# Mutating a minibinder against ribosomal protein bL17

The target is bacterial large ribosomal subunit protein bL17: MRHSRRVPLLGRPADQRKAMLRSLTTQLLQHGQITTTKARARAVRSEAERMITLAKEGTLPARRQALGYLYDKKLVHALFADVPTRYATRNSGYTRIRRTLPRRGDNSEMAVIELVD

The starting design is a 91-residue minibinder: SNRRRRLIGVLDEFIKTLEEALPTIEDELYRRMARRFIEIVRELRREGRDPKGGENVAKAAKRRLRNYVGDPEEFARRIDEIIEKLKRLQQ

Folding the sequences together gives this model.
Amino acid sequence: MRHSRRVPLLGRPADQRKAMLRSLTTQLLQHGQITTTKARARAVRSEAERMITLAKEGTLPARRQALGYLYDKKLVHALFADVPTRYATRNSGYTRIRRTLPRRGDNSEMAVIELVD
Amino acid sequence: SNRRRRLIGVLDEFIKTLEEALPTIEDELYRRMARRFIEIVRELRREGRDPKGGENVAKAAKRRLRNYVGDPEEFARRIDEIIEKLKRLQQ
């Protein structure tokens, strides 16, 4: 099986996918929405909802897990302060994915993933 | 309706419980969180239609505030009573 010629020598493909996923998840939670490929949006949804569940839980172990995943420490503290009240009335469905026009050039399936109100 | 009136009464009890706990919270982050919970319960009270939402908020308030109030066991007991009343209103 051939590696992509774009894979950096120092990183393994799985490590790069994990780092990209952490970065996209951090950006979604920072900004409230992001545009990315459909496949990435689905992966980000799973991780973002996991972070929100940790913030609803609010224990020290939950905070440590979020600090170990998200790249922005101030974001983690803000999530743990805001999420318990922001999503207090719901137990699920904290994100929404909608499709957008394919990306020019490579015609990739694109989506917007956003935090629900 | 009779169900709506009962729901409002339980939500008033919930607001009172949170308001009594608020001054006993020393941690400023958790005081701010308690004030936000009070705002949410007041909105649910104005709507008067969502005992399930009320139950979810009560569980969240118990989970996040219990260890920061002056009397955690009394707070938890009062919130548990409120949760049970809200569950009965859903049947």
């Amino acid at each position: 099986m051939r590696h992509s010629r774009r894979v950096p020598l120092l990183g393994r493909p799985a490590d790069q996918r994990k780092a990209m996923l952490r970065s996209l998840t951090t950006q979604l939670l920072q900004h409230g929405q992001i545009t990315t490929t459909k496949a990435r949006a689905r992966a980000v949804r799973s991780e973002a909802e996991r972070m929100i569940t940790l913030a609803k839980e609010g224990t020290l172990p939950a905070r440590r897990q979020a600090l170990g995943y998200l790249y922005d420490k101030k974001l983690v503290h803000a999530l743990f302060a805001d999420v318990p009240t922001r999503y207090a009335t719901r137990n699920s469905g904290y994100t929404r994915i909608r499709r957008t026009l394919p990306r020019r050039g490579d015609n990739s399936e694109m989506a917007v993933i956003e935090l629900v109100d | 309706s009779n169900r709506r009136r009962r729901l409002i009464g339980v939500l008033d009890e919930f607001i009172k419980t949170l308001e009594e706990a608020l001054p006993t919270i020393e941690d400023e982050l958790y005081r701010r969180m308690a004030r936000r919970f009070i705002e949410i319960v007041r909105e649910l009270r104005r709507e008067g239609r969502d005992p399930k939402g009320g139950e979810n908020v009560a569980k969240a308030a118990k989970r996040r505030l219990r260890n920061y109030v002056g009397d955690p066991e009394e707070f938890a007991r009062r919130i548990d009573e409120i949760i049970e009343k809200l569950k009965r209103l859903q049947q």

The site on bL17 includes two helical stretches, A55 to E57 and F80 to T85, and the loop residues that follow them, G58 and A88 to N91. The structures and binding effects described here are plausible, but all are computed and none is measured.

Each variant is compared with its parent, the best design up to that point. Mutations are always in the binder.

## V57T

V57 lies in binder helix 3. Its contacts are unknown, because the starting design cannot be placed reliably on the target. Variant V57T behaves as a compromised binder in the prediction. It has no dependable placement either, so contacts cannot explain the loss, and the starting design remains the parent.

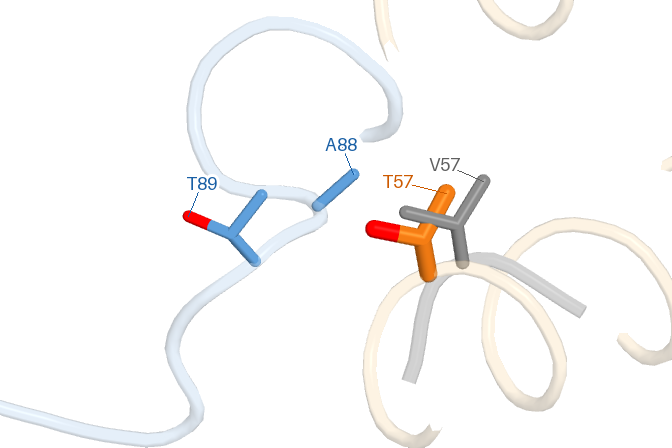
V57T is shown with the old side chain in gray, the new one in orange, and target A88 and T89 in blue. Only one of the repeated predictions is pictured each time, with dashes for its possible hydrogen bonds; some don't hold up in repeat predictions, and the text doesn't count them.

## G53K

This mutation puts a long, charged side chain on a helix 3 glycine whose contacts are likewise undefined. The computed reading of G53K is a large gain in affinity.

The binder now adopts a definite position, with K53 against target T89. Lysine favors a helix more than glycine does, and its methylene groups offer a packing surface, so both effects may contribute. G53K is carried forward.

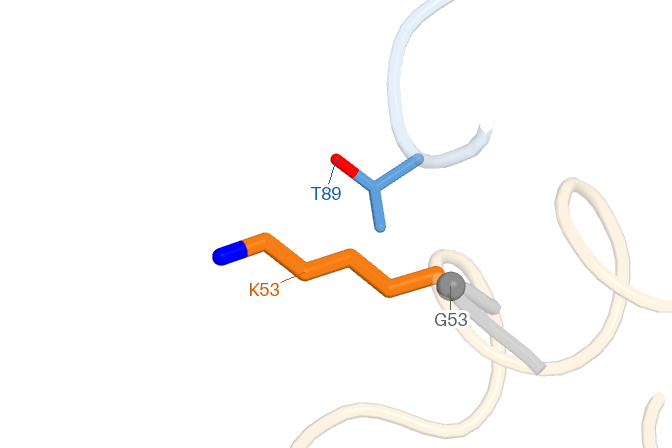
G53K is shown with target T89.

## L29D/R36S/N56Y

In binder helix 2, L29 grazes target A81, while R36 forms a salt bridge with target D82 and rests on T85. In helix 3, N56 lies against target T89 and hydrogen-bonds to its backbone. If L29D/R36S/N56Y were made, binding would be expected to suffer greatly.

No reliable complex emerges. A new charge near alanine, a lost salt bridge and a bulky ring replacing an amide could each be responsible. The parent stays.

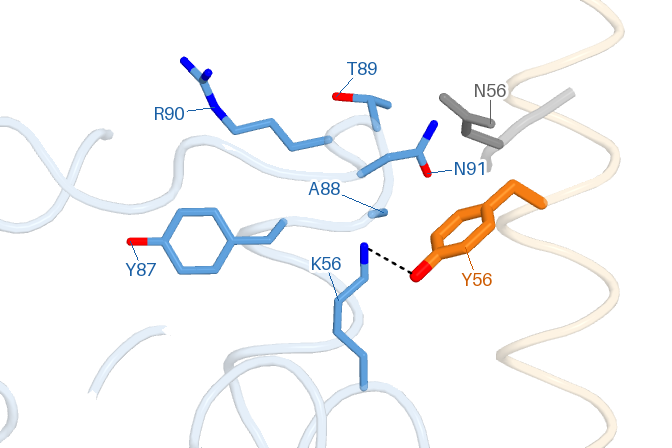
N56Y is shown with target K56 and Y87 to N91.

## F37P

F37, in binder helix 2, rests against target T85. The thing to know about F37P is that it greatly weakens the modelled interaction. The binder loses its defined position, and the variant is set aside. Proline removes the aromatic ring and cannot donate a backbone hydrogen bond, so it probably damages both the contact and the helix.

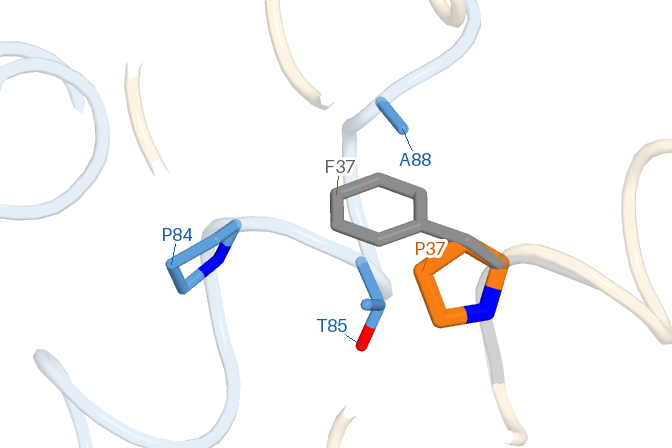
F37P is overlaid on the parent's pose, beside target P84, T85 and A88.

## V57T in the G53K background

In the current parent, V57 of helix 3 contacts target A88 and T89. Following V57T, the complex is predicted to be less stable.

T57 makes a backbone-to-backbone hydrogen bond with target A88, and binder F37 also reaches A88, but valine's packing is gone. Threonine swaps a methyl group for a hydroxyl, and in this background the new contacts apparently do not compensate. The parent keeps valine.

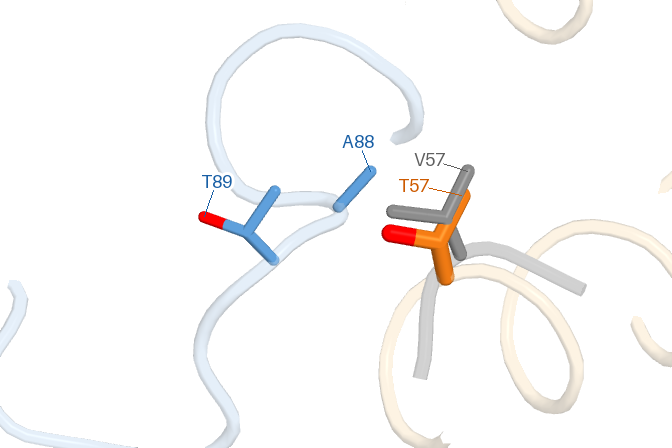
V57T is shown with target A88 and T89.

## F37L/V57R/R64H

Binder F37 touches target T85, and V57 touches target A88 and T89. R64, in binder helix 3, hydrogen-bonds to the backbone of target A55 and F80 and lies against G58 and P84. In the computational screen, F37L/V57R/R64H is predicted to weaken binding sharply.

The variant has no clear binding position and is dropped. Histidine may be too short to bridge the two target helices, although the other mutations could matter as much.

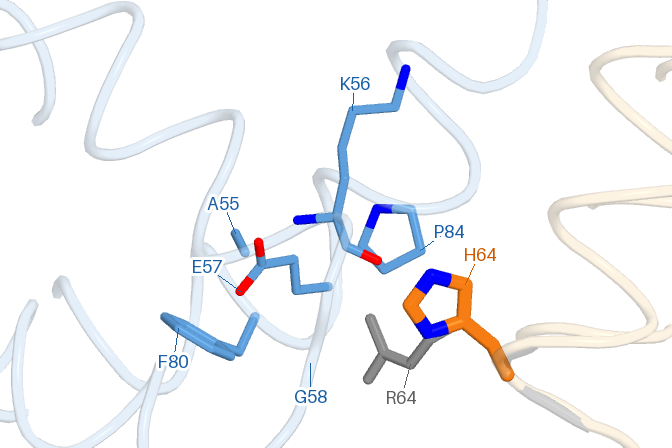
R64H is overlaid on the parent's pose, with target A55 to G58, F80 and P84.

## K53S

K53, in binder helix 3, leans on target T89. Variant K53S behaves as a weaker binder in the model.

S53 still touches T89, and binder M33 gains contact with target A81, but binder V57 loses its contact with T89. The longer, more helix-favoring lysine may seat helix 3 better against the target loop, and it is retained.

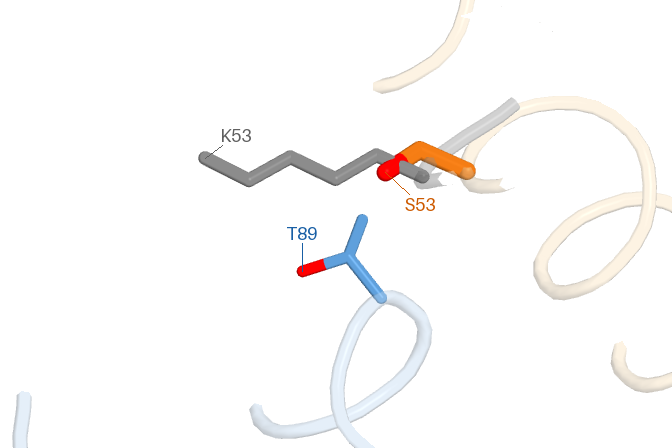
K53S is shown with target T89.

## L29Y/R36S/N56L

Binder L29 lightly contacts target A81, R36 engages target D82 and T85, and N56 hydrogen-bonds to the backbone of target T89. The prediction for L29Y/R36S/N56L is a probable loss in affinity.

Y29 meets target A81 and hydrogen-bonds to the backbone of F80. S36 still touches target T85, and L56 lies against target T89 and R90. Losing the salt bridge and the N56 hydrogen bond may outweigh the additions, though the effects cannot be separated. The parent is unchanged.

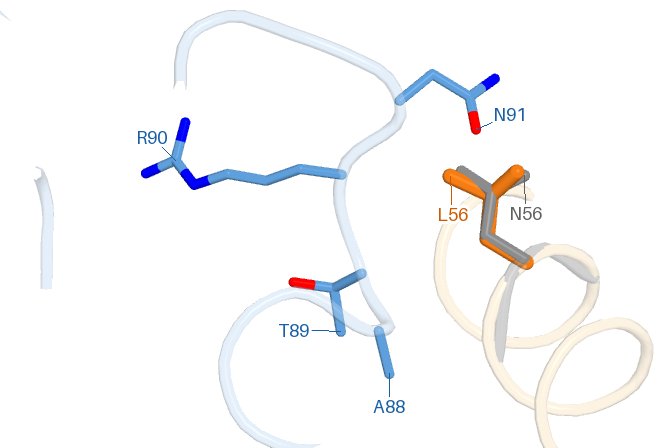
N56L is shown with target A88 to N91.

## M33I

M33, in binder helix 2, sits against target P84. If M33I were made, predicted binding would be severely compromised.

The binder can no longer be placed with confidence, so methionine stays. Both residues are hydrophobic, which suggests that shape matters here. Flexible methionine can adapt to the proline ring, whereas isoleucine is shorter and branches next to the backbone.

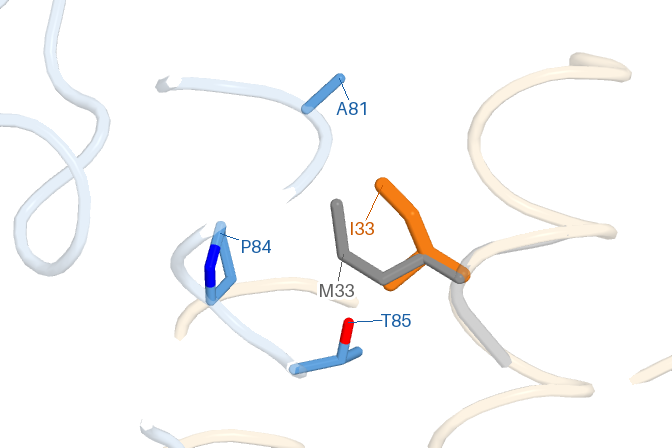
M33I is overlaid on the parent's pose, near target A81, P84 and T85.

## A61V

A61, in binder helix 3, makes no consistent contact with the target. The point to note about A61V is that it strengthens the predicted interaction.

V61 makes no consistent contact either, so direct contacts do not explain the gain. The larger side chain might improve packing within the binder. The parent is now G53K/A61V.

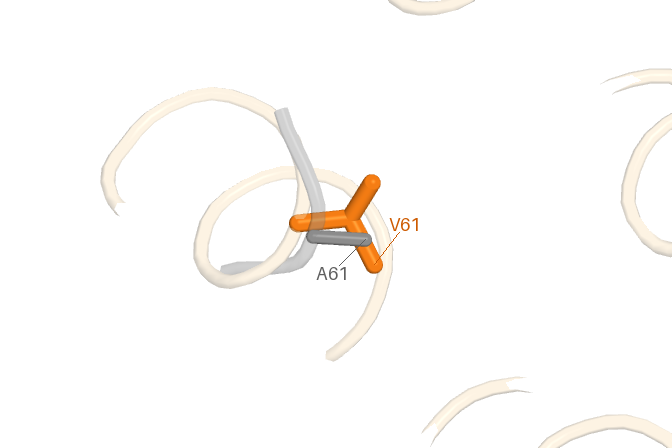
A61V is shown with no target residue close enough to be drawn.

## L29E/F37I/N67K

In the new parent, L29 rests on target A81 and F37 on target P84 and T85. N67, in a binder loop, has no persistent partner on the target. Following L29E/F37I/N67K, the modelled complex is far less stable.

It has no reliable arrangement, and the mutations are discarded. A charge at position 29 and the missing ring at 37 are plausible causes, but this variant isolates neither.

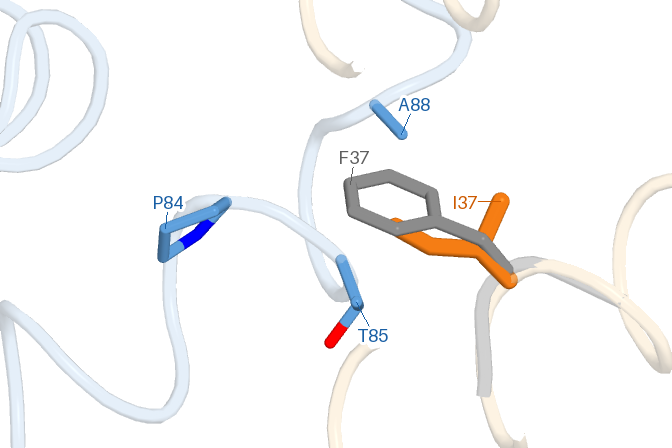
F37I is overlaid on the parent's pose, with target P84, T85 and A88.

## V57T/A60V/R64Q

All three positions lie in binder helix 3. V57 contacts target A88 and T89, A60 only skims target P84, and R64 bridges the backbones of target A55 and F80. In the screen, V57T/A60V/R64Q is predicted to strengthen binding greatly.

T57 lies against target A88 and shares a backbone-to-backbone hydrogen bond with it. V60 presses on target P84. Q64 also touches P84 and hydrogen-bonds to the backbone of target A55 and K56. Elsewhere, binder L44 gains contact with target T89.

Valine may fill a gap beside the proline, although this comparison alone cannot assign credit. All three mutations enter the parent, including V57T, which is unfavorable alone in both earlier backgrounds.

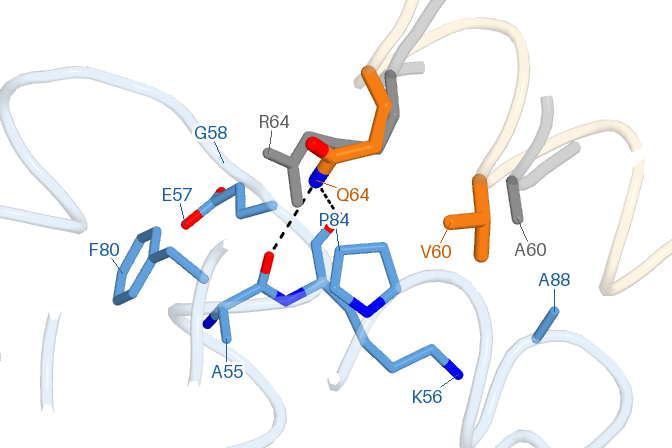
R64Q and A60V are shown with target A55 to G58, F80, P84 and A88.

## L29E

L29, in binder helix 2, covers target A81. Variant L29E behaves as a severely compromised binder in the calculation.

E29 only brushes target H77 and A81. A carboxylate is costly to remove from water, and alanine's methyl group offers it nothing in return, which probably explains the loss. The same problem may have affected the earlier variants containing L29D or L29E. Leucine is kept.

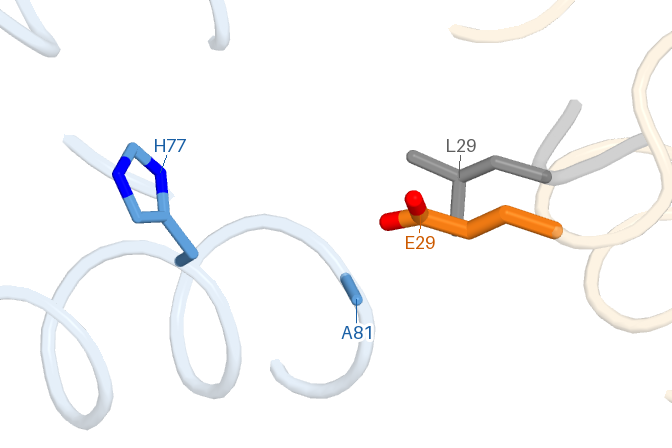
L29E is shown with target H77 and A81.

## Q64M

Q64, in binder helix 3, hydrogen-bonds to the backbone of target A55 and K56 and touches P84. The computed verdict on Q64M is a probable loss in affinity.

M64 lies against target G58 and P84, but its side chain cannot donate hydrogen bonds. Packing alone seems a poor substitute where the target presents its backbone, and glutamine remains in the parent.

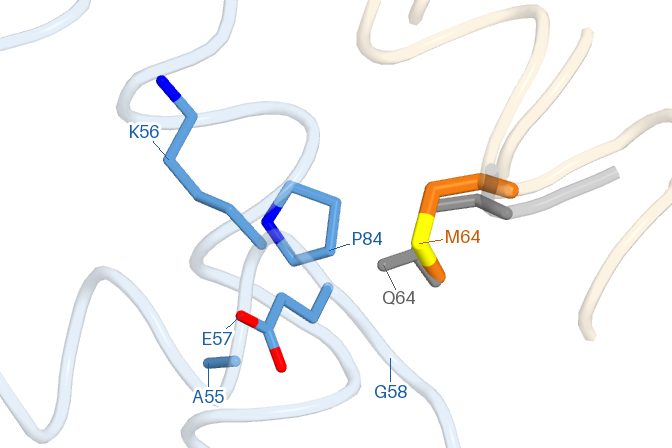
Q64M is shown with target A55 to G58 and P84.

## R36K/F37S/I40T

R36, F37 and I40 of binder helix 2 all contact target T85, and F37 also reaches P84 and A88. If R36K/F37S/I40T were made, binding would be expected to fall steeply.

The variant finds no dependable position and is not kept. Replacing two hydrophobic residues with smaller polar ones probably dismantles the patch around T85, though the share of each mutation is unknown.

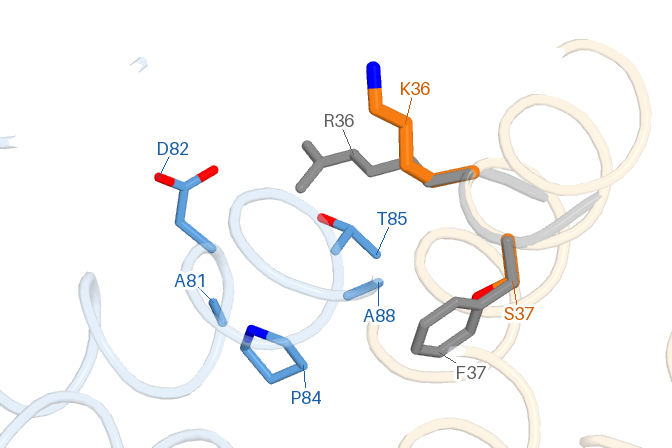
R36K and F37S are overlaid on the parent's pose, with target A81, D82, P84, T85 and A88.

## V60A

V60, in binder helix 3, presses on target P84, and this mutation restores the original alanine. The thing to know about V60A is that it greatly weakens the predicted interaction.

A60 scarcely reaches P84. Binder T57 also loses its packing against target A88, and Q64 its hydrogen bond to target A55. This reversion isolates position 60 and supports A60V as an important part of the earlier gain. Valine's two extra methyl groups appear both to contact the proline and to help seat neighboring residues, and V60 stays.

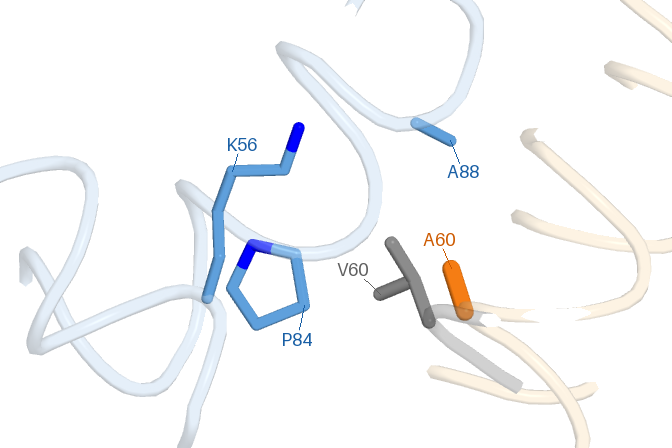
V60A is shown with target K56, P84 and A88.

## G53K/V57T/A60V/A61V/R64Q

The best design of the series carries these five mutations. It has a confidently modelled interface and is predicted to bind far better than the starting design.

Its sequence is: SNRRRRLIGVLDEFIKTLEEALPTIEDELYRRMARRFIEIVRELRREGRDPKKGENTAKVVKRQLRNYVGDPEEFARRIDEIIEKLKRLQQ

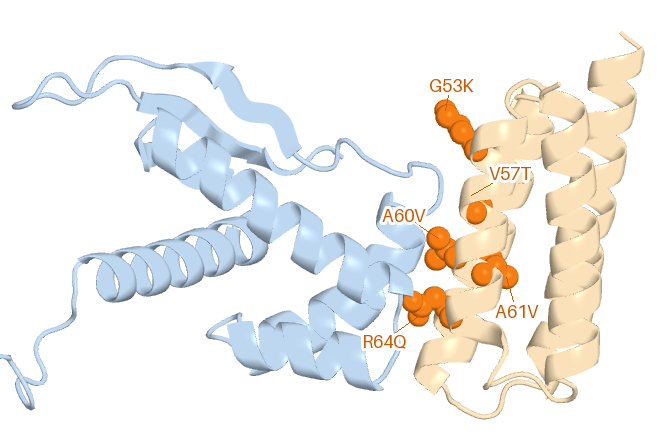
The whole final complex is shown with the target in pale blue, the binder in pale orange, and the side chains that differ from the start as orange spheres.

## What bL17 asks of a binder

The predictions favor a closely fitted hydrophobic surface over target A81, P84, T85 and A88. Binder helix 2 supplies leucine at 29, flexible methionine at 33 and an aromatic ring at 37, supported by R36 and I40. Helix 3 needs more bulk than alanine at 60, where valine reaches P84. Valine is also favored at 61, apparently indirectly.

Around this patch, the favored design hydrogen-bonds to the target backbone, through binder Q64 to A55 and K56 and through binder N56 to T89. Binder L44 and K53 also contact T89, and lysine is preferred to glycine or serine at 53. Threonine at 57 is accommodated alongside V60, V61 and Q64, but shows no benefit by itself.

The predictions argue against an acidic residue at 29, isoleucine at 33, proline at 37, alanine at 60 and a nonpolar replacement for the amide at 64. Other substitutions at 36, 37, 40 and 56 also fare poorly, but they appear only in combinations, so the evidence against each is less certain.